# Fur family transcriptional regulator (Clostridium): a minibinder case study

The target is a Fur family transcriptional regulator from Clostridium.

Target sequence: MSIDKFLRLNNIKITKGRIKIIEVLKDCSVGVTAEYIHDQCKNNGCNVDLSTVYRNLELLNNKGIVDKFDIGDGKYNYVINHNKHTHPLECTICHKEVEIDCPIQQLEQIIKNKTGFTLAEQEVNIKFKGVCKDCLIKE

Starting binder sequence: SPEAERRRRFQAFMQANADVLAAHGKDFIEGQERGASAEELRRLARAIREARERVHRESKRFGPSDEESHRVPNLMYLFLILEALVLQLAERNQ

This is the structural model for those sequences.
Amino acid sequence: MSIDKFLRLNNIKITKGRIKIIEVLKDCSVGVTAEYIHDQCKNNGCNVDLSTVYRNLELLNNKGIVDKFDIGDGKYNYVINHNKHTHPLECTICHKEVEIDCPIQQLEQIIKNKTGFTLAEQEVNIKFKGVCKDCLIKE
Amino acid sequence: SPEAERRRRFQAFMQANADVLAAHGKDFIEGQERGASAEELRRLARAIREARERVHRESKRFGPSDEESHRVPNLMYLFLILEALVLQLAERNQ
């Protein structure tokens, strides 16, 4: 599927900047910083400023196209979201069972970035107990 | 400033515990490859759980911050996922 068609299916206005940002991310095997993406865009003739890169990454993250994660180095890293799984979580505060986005891709990226080891595809039929996002926001 | 120092200490805390998580992740991958025993894997799972519990306890000393409010819970979810993966493998190797 072309990047143009993908953006249209997600109701995202097509711009040269967005196409180039996605192209850069698709070529990366690990998560990368906004500054890296900005440099790659400029090196390939797409002269967007860094604030525009951040704004587009936030839009793509809000649409679930790009994951944003923190590997502890003080910068966010970004990667194309390949994870389409959810897991049931039983909340220990509100006692509801909710579906949470699978954090496996973020775990994979942290391990790879810090150790060079690659976590193989894992079985994903796991039910968790913890505190749901709504209860975490409250306390 | 005091707030700048708190941010530096919090960032160092987050980095140190991301390193711990990654090291345990490496141990899990290596255990998968060599066919680690259920007992070895349960020891690893306990270490991961203890690390998550330390993150929870120690994070309280930094106090609340709007920008930082989600980072500790997200890190704890990653420890929880890794622990679950290790225990799942331990059950298979039993």

Every structure and every binding effect described here was predicted in silico; none was measured.

## L78Q

The first parent sequence is the starting design. Its Leu78, in the binder's third helix, rests against the target's Gln106 and Leu107. The replacement puts a polar glutamine of similar length in its place.

Here's what L78Q is predicted to do to this binder: it keeps affinity unchanged. The parent sequence stays as it was. Gln78 still touches Gln106 and Leu107, and its side chain adds a hydrogen bond to the backbone of Leu107. That polar contact may make up for the greasy surface given away.

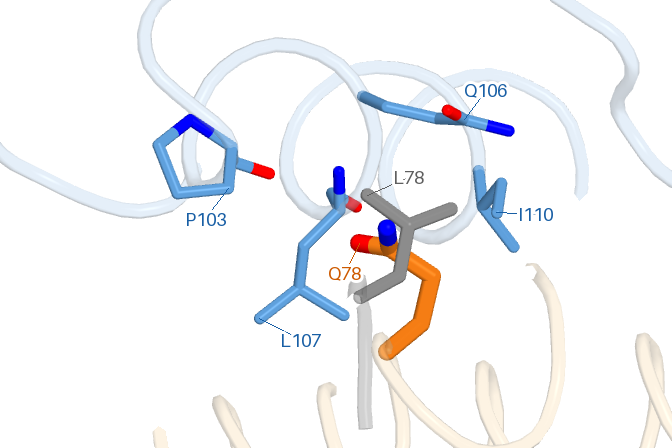
Close-up of L78Q, with the old side chain in gray, the new one in orange and the target's Pro103, Gln106, Leu107 and Ile110 in blue. Here and below, any dashes link polar atoms that lie close in one sampled model; a bond that most other predictions lack is treated as absent in the text.

## Q15E + L85S

Two replacements come together on the starting design. In the binder's first helix, Gln15 lies against the target's Gly72 and becomes a negatively charged glutamate. In the third helix, Leu85 covers the target's Ile104 and Gln122 and becomes a small serine.

If Q15E + L85S is made, binding to the target is predicted to be comparable, so the parent sequence is kept. Glu15 holds the contact with Gly72, while Ser85 is left with only faint contact to Ile104 and Val124. Elsewhere, the binder's Tyr77 gains a side-chain hydrogen bond to the backbone of Asp101 and a contact with Phe128. These gains may offset the hydrophobic surface lost at position 85.

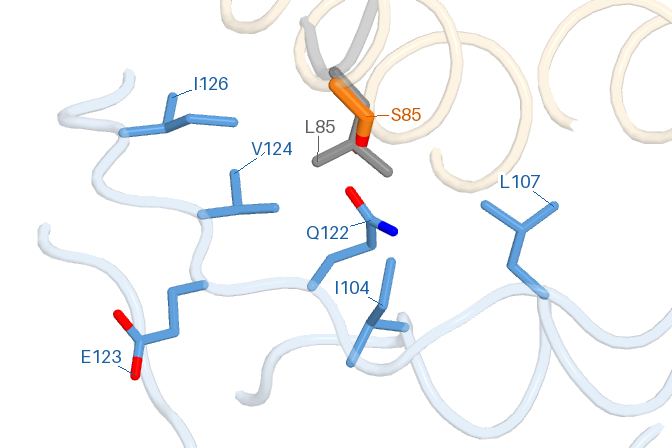
Close-up of L85S, with the target's Ile104, Leu107, Gln122, Glu123, Val124 and Ile126.

## L21F + Q88K

The starting design is again the parent sequence. Leu21, in the first helix, fills in against the target's Leu107 and Ile110, and is replaced by the larger, aromatic phenylalanine. Gln88, near the end of the third helix, touches the target's Ile126 and is replaced by a positively charged lysine.

The L21F + Q88K variant is predicted to bind less strongly, and it is set aside. Phe21 keeps both old contacts and reaches Ile111 as well. Lys88 leaves Ile126 and makes a hydrogen bond to the backbone of Glu123. The binder's Leu82 loses its contact with Leu107, perhaps because the larger ring at position 21 shifts the packing. The two replacements were not separated, so neither can be blamed.

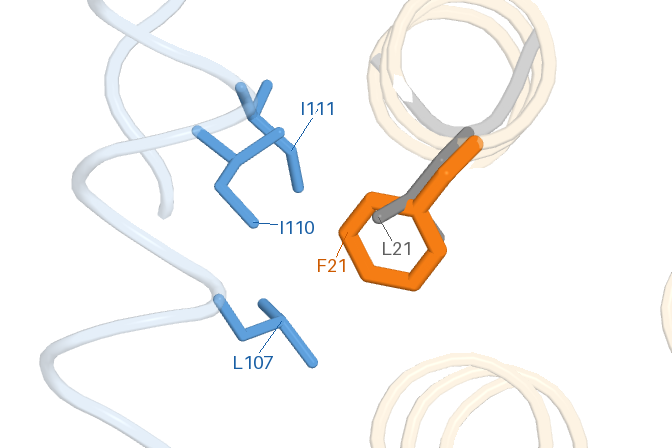
Close-up of L21F, with the target's Leu107, Ile110 and Ile111.

## Q15S

This mutant returns to Gln15 in the first helix of the starting design, where the side chain lies against the target's Gly72. Serine is also polar, but much shorter.

Here's what Q15S is predicted to do to this binder: it keeps affinity unchanged. The parent sequence is not altered. Ser15 still touches Gly72. A glycine has no side chain to engage, which may be why this spot asks so little of its partner.

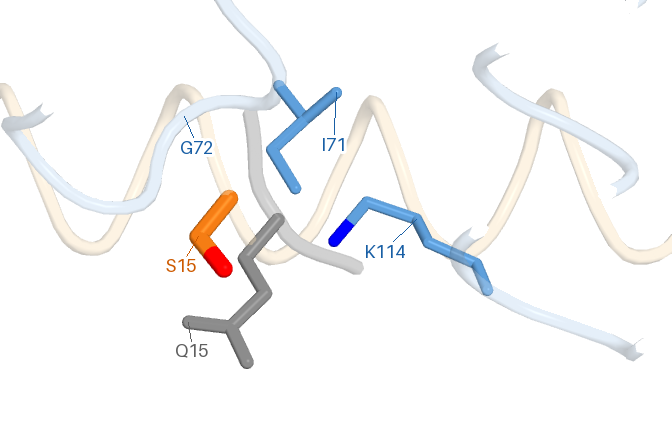
Close-up of Q15S, with the target's Ile71, Gly72 and Lys114.

## E30L

Glu30 sits in the first helix of the starting design, against the target's Phe117. The replacement exchanges its negative charge for the hydrophobic side chain of leucine.

If E30L is made, binding to the target is predicted to be comparable, and the starting design remains the parent sequence. Leu30 keeps the contact with Phe117, and the binder's Asn74 gains a hydrogen bond to Gln106. Leucine suits a phenylalanine neighbor in principle, but here it adds no new target contact of its own, which fits the flat result.

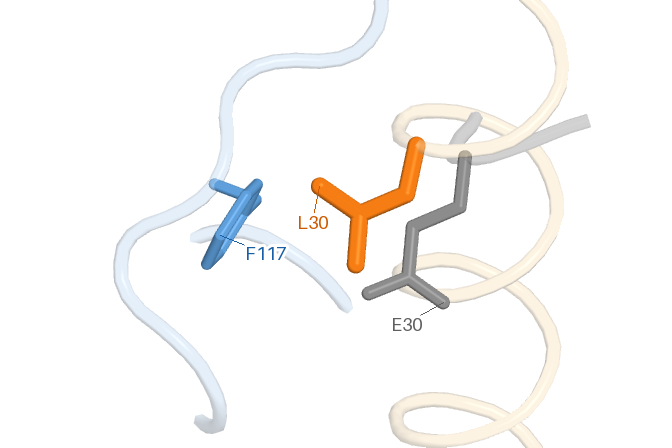
Close-up of E30L, with the target's Phe117.

## I29V

Next to Glu30 in the first helix, Ile29 of the starting design touches the target's Phe117 and Leu119. Valine is the same kind of side chain, one carbon smaller.

The I29V variant is predicted to bind as strongly, and the parent sequence does not change. Val29 touches the same two residues. Losing a single carbon from a hydrophobic contact is a small change, and the prediction treats it as one.

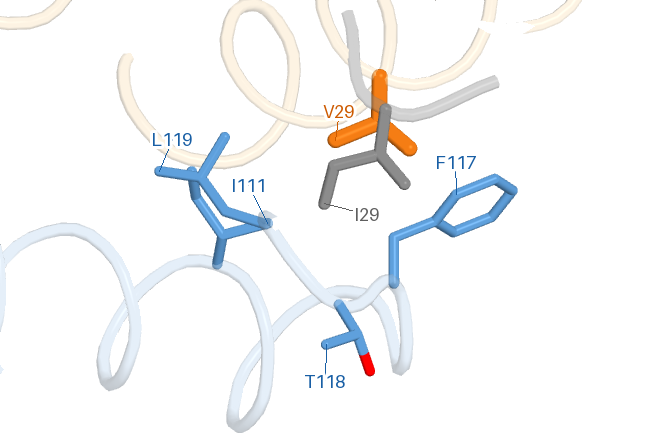
Close-up of I29V, with the target's Ile111, Phe117, Thr118 and Leu119.

## L80F

Leu80, in the third helix of the starting design, lies against the target's Phe128. The replacement, phenylalanine, is bulkier and aromatic.

Here's what L80F is predicted to do to this binder: it keeps affinity unchanged. The parent sequence stands. Phe80 gives up Phe128 and rests instead on Gly130 and Val131. One hydrophobic contact appears to be traded for another, with no clear net gain.

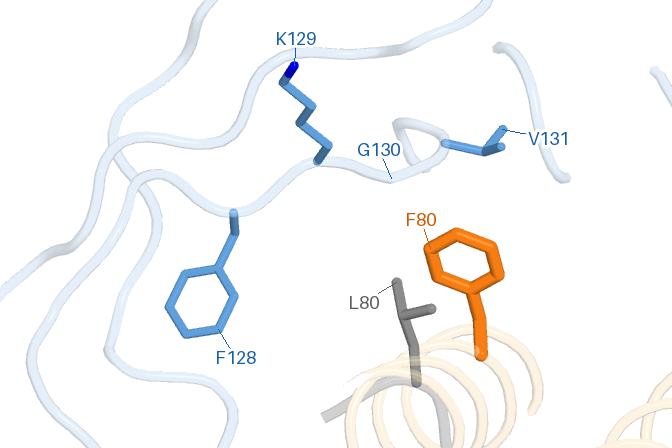
Close-up of L80F, with the target's Phe128, Lys129, Gly130 and Val131.

## L21Q

Here position 21 changes alone. In the starting design, Leu21 touches the target's Leu107 and Ile110; the replacement is the polar glutamine.

If L21Q is made, binding to the target is predicted to be comparable, so it is not carried forward. Gln21 keeps Leu107 but loses Ile110. The binder's Pro73 also loses its contact with Leu136, while Asn74 gains a hydrogen bond to Gln106. The new polar contact may balance the hydrophobic losses, though the contacts alone do not settle it.

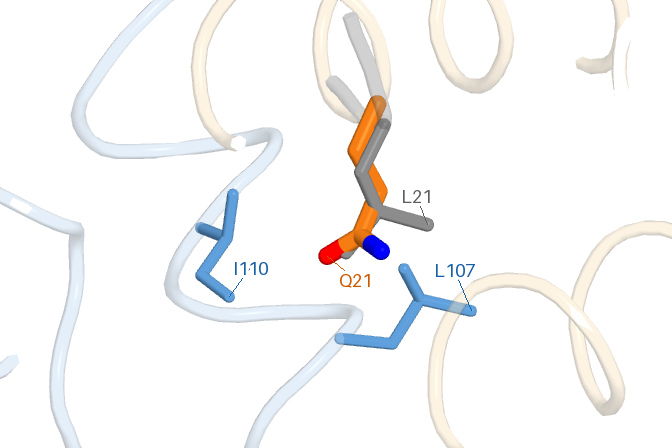
Close-up of L21Q, with the target's Leu107 and Ile110.

## F28M

Phe28, in the first helix of the starting design, touches the target's Leu119. Methionine is also hydrophobic, but flexible and not aromatic.

The F28M variant is predicted to bind as strongly, and the parent sequence is retained. Met28 has only a weak contact with Leu119, while the binder's Tyr77 gains one with Phe128. That gain may compensate for the looser fit at position 28.

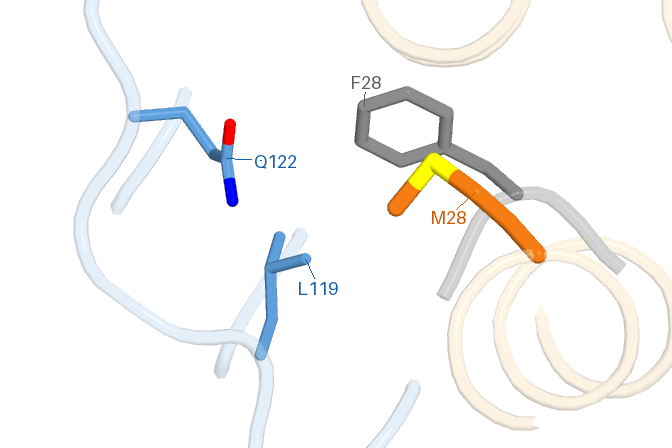
Close-up of F28M, with the target's Leu119 and Gln122.

## A22K + L80I

Two positions change on the starting design. Ala22, in the first helix, touches the target's Lys114 and becomes a long, positively charged lysine. Leu80, in the third helix, touches Phe128 and becomes isoleucine, a hydrophobic residue of the same size.

Here's what A22K + L80I is predicted to do to this binder: it lowers affinity, by a wide margin. The parent sequence is kept. The model no longer places the binder reliably on the target, so no new contacts can be described. A second positive charge beside Lys114 could be repelled, but the pair was not separated.

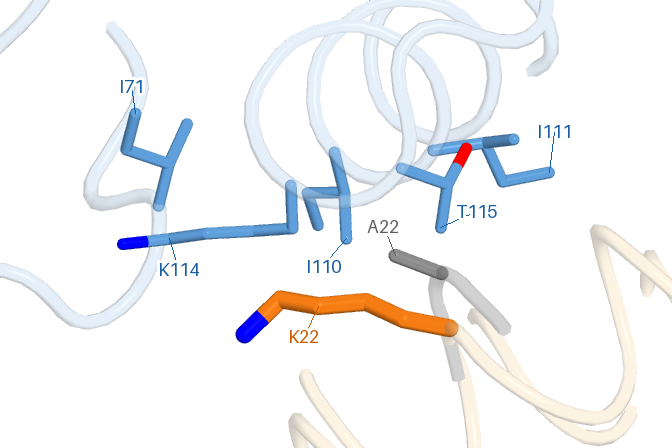
Close-up of A22K, with the target's Ile71, Ile110, Ile111, Lys114 and Thr115.

## D19T + A22L

Both replacements lie in the first helix of the starting design. Asp19 forms a salt bridge with the target's Lys114 and becomes an uncharged threonine. Ala22, which touches the same lysine, becomes the larger leucine.

If D19T + A22L is made, binding to the target is predicted to be much poorer, and the starting design remains the parent sequence. Again there is no dependable predicted placement, hence no contacts to compare. The lost salt bridge and the added bulk are both plausible causes, and this mutant cannot tell them apart.

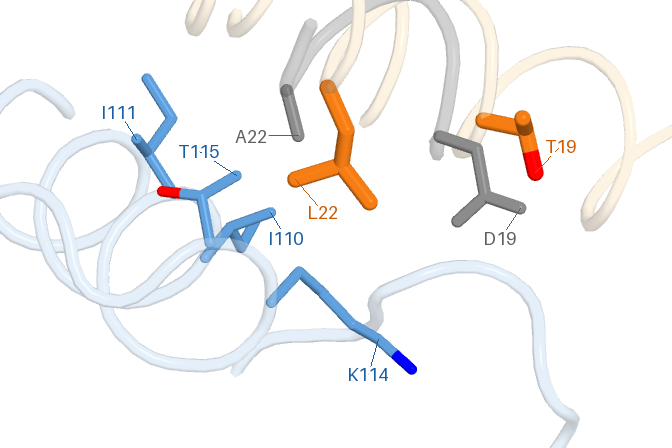
Close-up of D19T and A22L, with the target's Ile110, Ile111, Lys114 and Thr115.

## A22Y

Now position 22 changes alone. The small Ala22 of the starting design, set against the target's Lys114, is replaced by tyrosine, which is large and aromatic.

The A22Y variant is predicted to bind much less strongly, so the parent sequence is unchanged. The predicted placement is lost once more. With no other replacement present, the effect belongs to Tyr22, and its size is the likeliest reason: there may be no room for a bulky ring here.

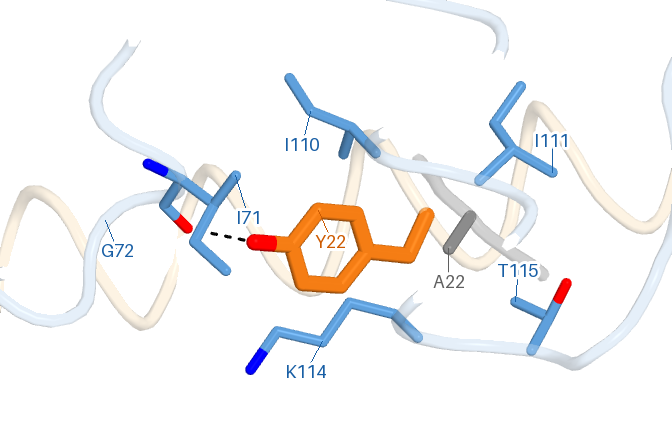
Close-up of A22Y, with the target's Ile71, Gly72, Ile110, Ile111, Lys114 and Thr115.

## I81F

Ile81, in the third helix of the starting design, touches the target's Pro103 and Phe128. Phenylalanine offers a larger, aromatic surface.

Here's what I81F is predicted to do to this binder: it raises affinity. This mutant becomes the new parent sequence. Phe81 keeps both contacts and adds His87, Cys102, Ile104, Leu107 and Val124. Around it, the binder's Phe28 reaches Gln122, Gln32 forms a hydrogen bond to Gln122, and Tyr77 forms one to the backbone of Asp101, while Pro73 loses Leu136. The likely reason is the much larger hydrophobic contact made by the ring.

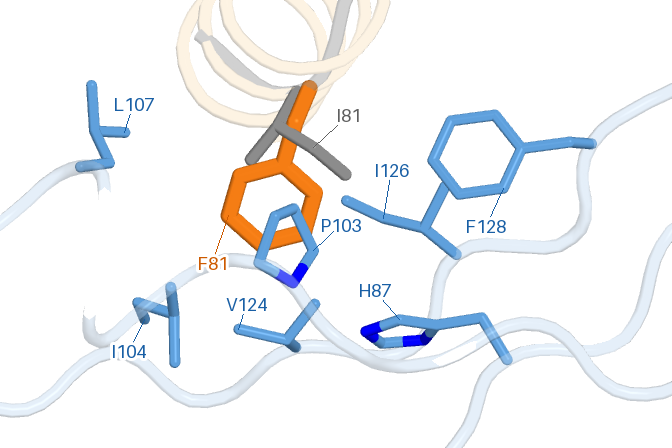
Close-up of I81F, with the target's His87, Pro103, Ile104, Leu107, Val124, Ile126 and Phe128.

## S69R

The parent sequence now carries Phe81. Its Ser69, at the start of the third helix, has no steady contact with the target. The replacement is arginine, long and positively charged.

If S69R is made, binding to the target is predicted to be comparable, and the parent sequence with Phe81 is kept. Arg69 finds no steady partner either, which fits the result. The only gain is elsewhere, where the binder's Asp19 settles against Lys114.

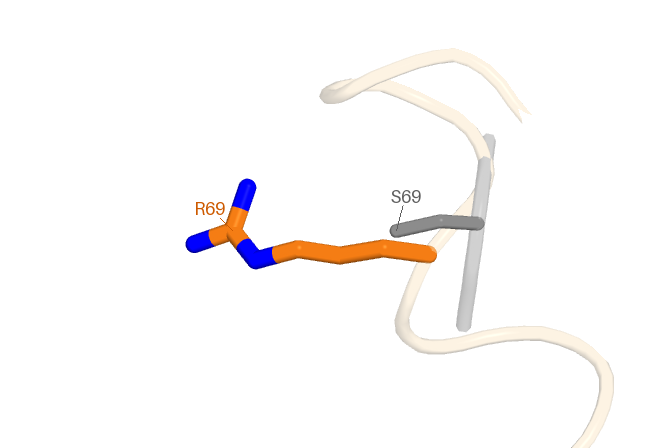
Close-up of S69R, where no target residue is close enough to be drawn.

## P73F

In the Phe81 parent sequence, Pro73 of the third helix has no steady target contact. Phenylalanine replaces it with a large aromatic side chain.

The P73F variant is predicted to bind more strongly, and it becomes the parent sequence, carrying Phe73 and Phe81. Phe73 touches the target's Leu89, Ile100, Cys132 and Lys133. In the second helix, His56 gains a hydrogen bond to Glu139 and Lys60 a salt bridge with it. Gln32 loses its bond to Gln122, and Ala84 its contact with Ile126. New hydrophobic contact where there was none is the likely main reason.

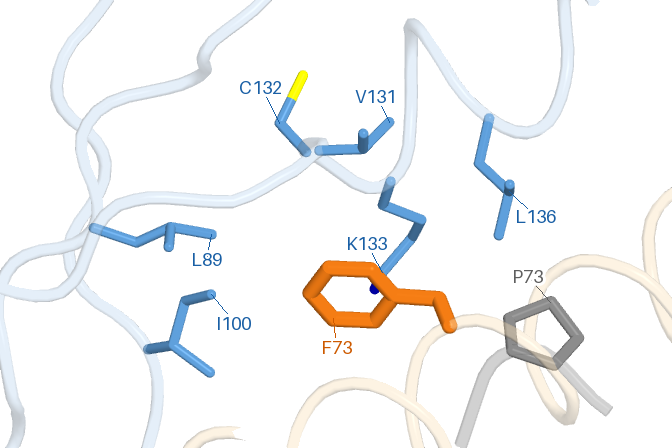
Close-up of P73F, with the target's Leu89, Ile100, Val131, Cys132, Lys133 and Leu136.

## Q11L

Gln11, early in the first helix, makes a side-chain hydrogen bond to the backbone of the target's Gly72 in the current parent sequence. Leucine is of similar size but cannot form that bond.

Here's what Q11L is predicted to do to this binder: it keeps affinity unchanged. The parent sequence stays as it was. Leu11 has only slight contact with Gly74. The lost hydrogen bond seems to be worth little, though the contacts do not show why.

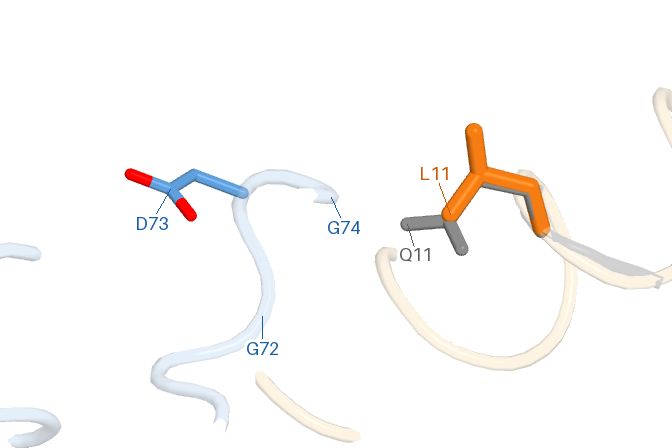
Close-up of Q11L, with the target's Gly72, Asp73 and Gly74.

## A22R

Position 22 changes again, now in the parent sequence with Phe73 and Phe81. Ala22 touches the target's Ile110 and Lys114; arginine is long and positively charged.

If A22R is made, binding to the target is predicted to be comparable, so Ala22 is kept. Here the predicted placement holds. Arg22 touches Ile110, Ile111, Lys114 and Thr115, and its side chain forms hydrogen bonds to Asn113 and to the backbone of Ile71, Ile110 and Asn113. Against this, its charge sits near that of Lys114, and Ala18 loses its contact with that lysine. The repulsion may cancel the gains.

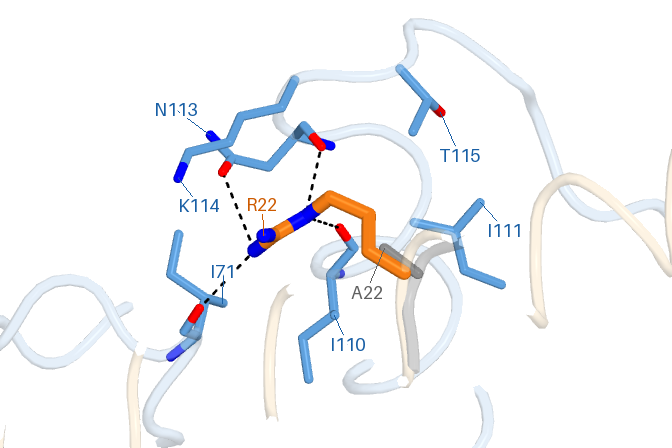
Close-up of A22R, with the target's Ile71, Ile110, Ile111, Asn113, Lys114 and Thr115.

## A18Y + K26E

Two first-helix replacements are made on the same parent sequence. Ala18 touches the target's Lys114 and becomes the large, aromatic tyrosine. Lys26 lies against Thr115 and Phe117 and becomes glutamate, reversing its charge.

The A18Y + K26E variant is predicted to bind more strongly, and it becomes the parent sequence. Tyr18 leaves Lys114 for Asp70, Ile71, Gly72 and Ile110, while Glu26 keeps the contacts of Lys26. Asn74 loses its hydrogen bond to Gln106, and Phe81 its contact with His87. The wider surface of Tyr18 is a plausible contributor, but the two replacements were never tested apart.

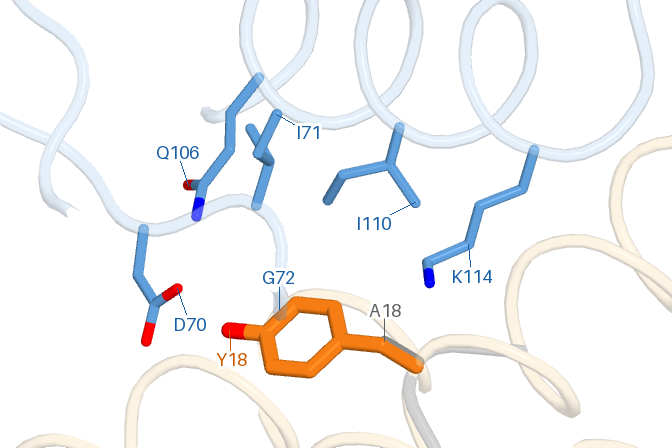
Close-up of A18Y, with the target's Asp70, Ile71, Gly72, Gln106, Ile110 and Lys114.

## E30Q + L80R

The parent sequence now carries Tyr18, Glu26, Phe73 and Phe81. Glu30, against the target's Phe117, becomes the uncharged glutamine. Leu80, against Phe128, becomes a positively charged arginine.

Here's what E30Q + L80R is predicted to do to this binder: it lowers affinity. The parent sequence is kept. Gln30 still touches Phe117. Arg80 loses Phe128 and forms a hydrogen bond to the backbone of Lys129. Phe81 regains His87, but Lys60, Ser69 and His70 lose contacts with Glu139, Ile137 and Lys133. Placing a charge where a hydrophobic side chain sat is a likely cause, though the pair was not separated.

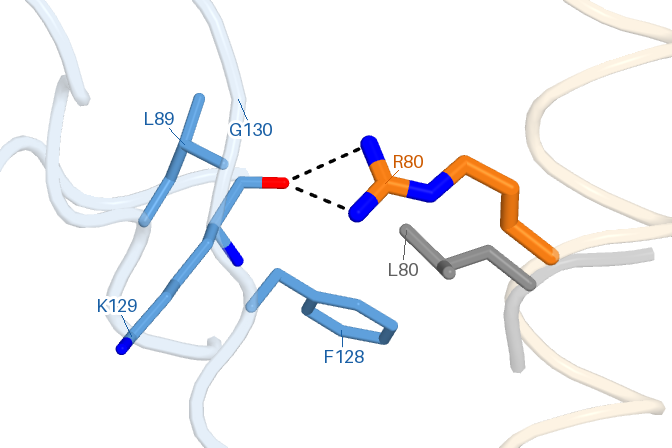
Close-up of L80R, with the target's Leu89, Phe128, Lys129 and Gly130.

## The final design

The best design overall is the last parent sequence, which differs from the starting design by A18Y, K26E, P73F and I81F. It is predicted to bind far more strongly than the start.

Final binder sequence: SPEAERRRRFQAFMQANYDVLAAHGEDFIEGQERGASAEELRRLARAIREARERVHRESKRFGPSDEESHRVFNLMYLFLFLEALVLQLAERNQ

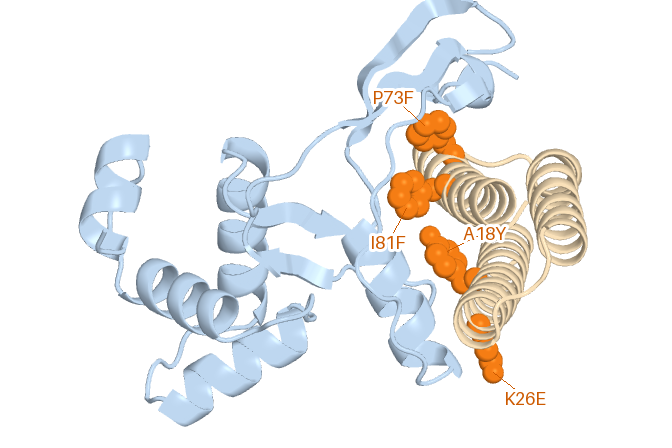
The whole final complex, with the target in pale blue, the binder in pale orange and the side chains that differ from the start as orange spheres.

## What this target wants from a binder

The predictions favor a hydrophobic third helix with aromatic residues at two positions. Phenylalanine at 81 reaches a greasy pocket formed by Pro103, Ile104, Leu107, Val124 and Phe128, and phenylalanine at 73 covers Leu89, Ile100 and Cys132. Between them, position 80 accepts leucine or phenylalanine; arginine there is doubtful, having been tried only alongside E30Q.

On the first helix, tyrosine at 18 is favored beside Asp70, Ile71, Gly72 and Ile110, although its share of the gain cannot be separated from that of glutamate at 26. Position 22 is best kept as alanine. Tyrosine there is predicted to be very harmful, and lysine and leucine appear only in pairs that are predicted to fare very badly. Arginine is tolerated in the later parent sequence but brings no predicted gain.

Charges should complement the target's: the final model pairs Asp19 with Lys114, Lys60 with Glu139 and Arg71 with Asp70. These pairings are reasonable to keep, though none was tested on its own.

Several contact positions are forgiving. Single replacements at 11, 15, 21, 28, 29, 30 and 78 leave predicted binding about the same, so touching the target does not by itself make a residue critical. The larger predicted gains come with broad new aromatic contact, and the clearest thing to avoid is a bulky ring at position 22.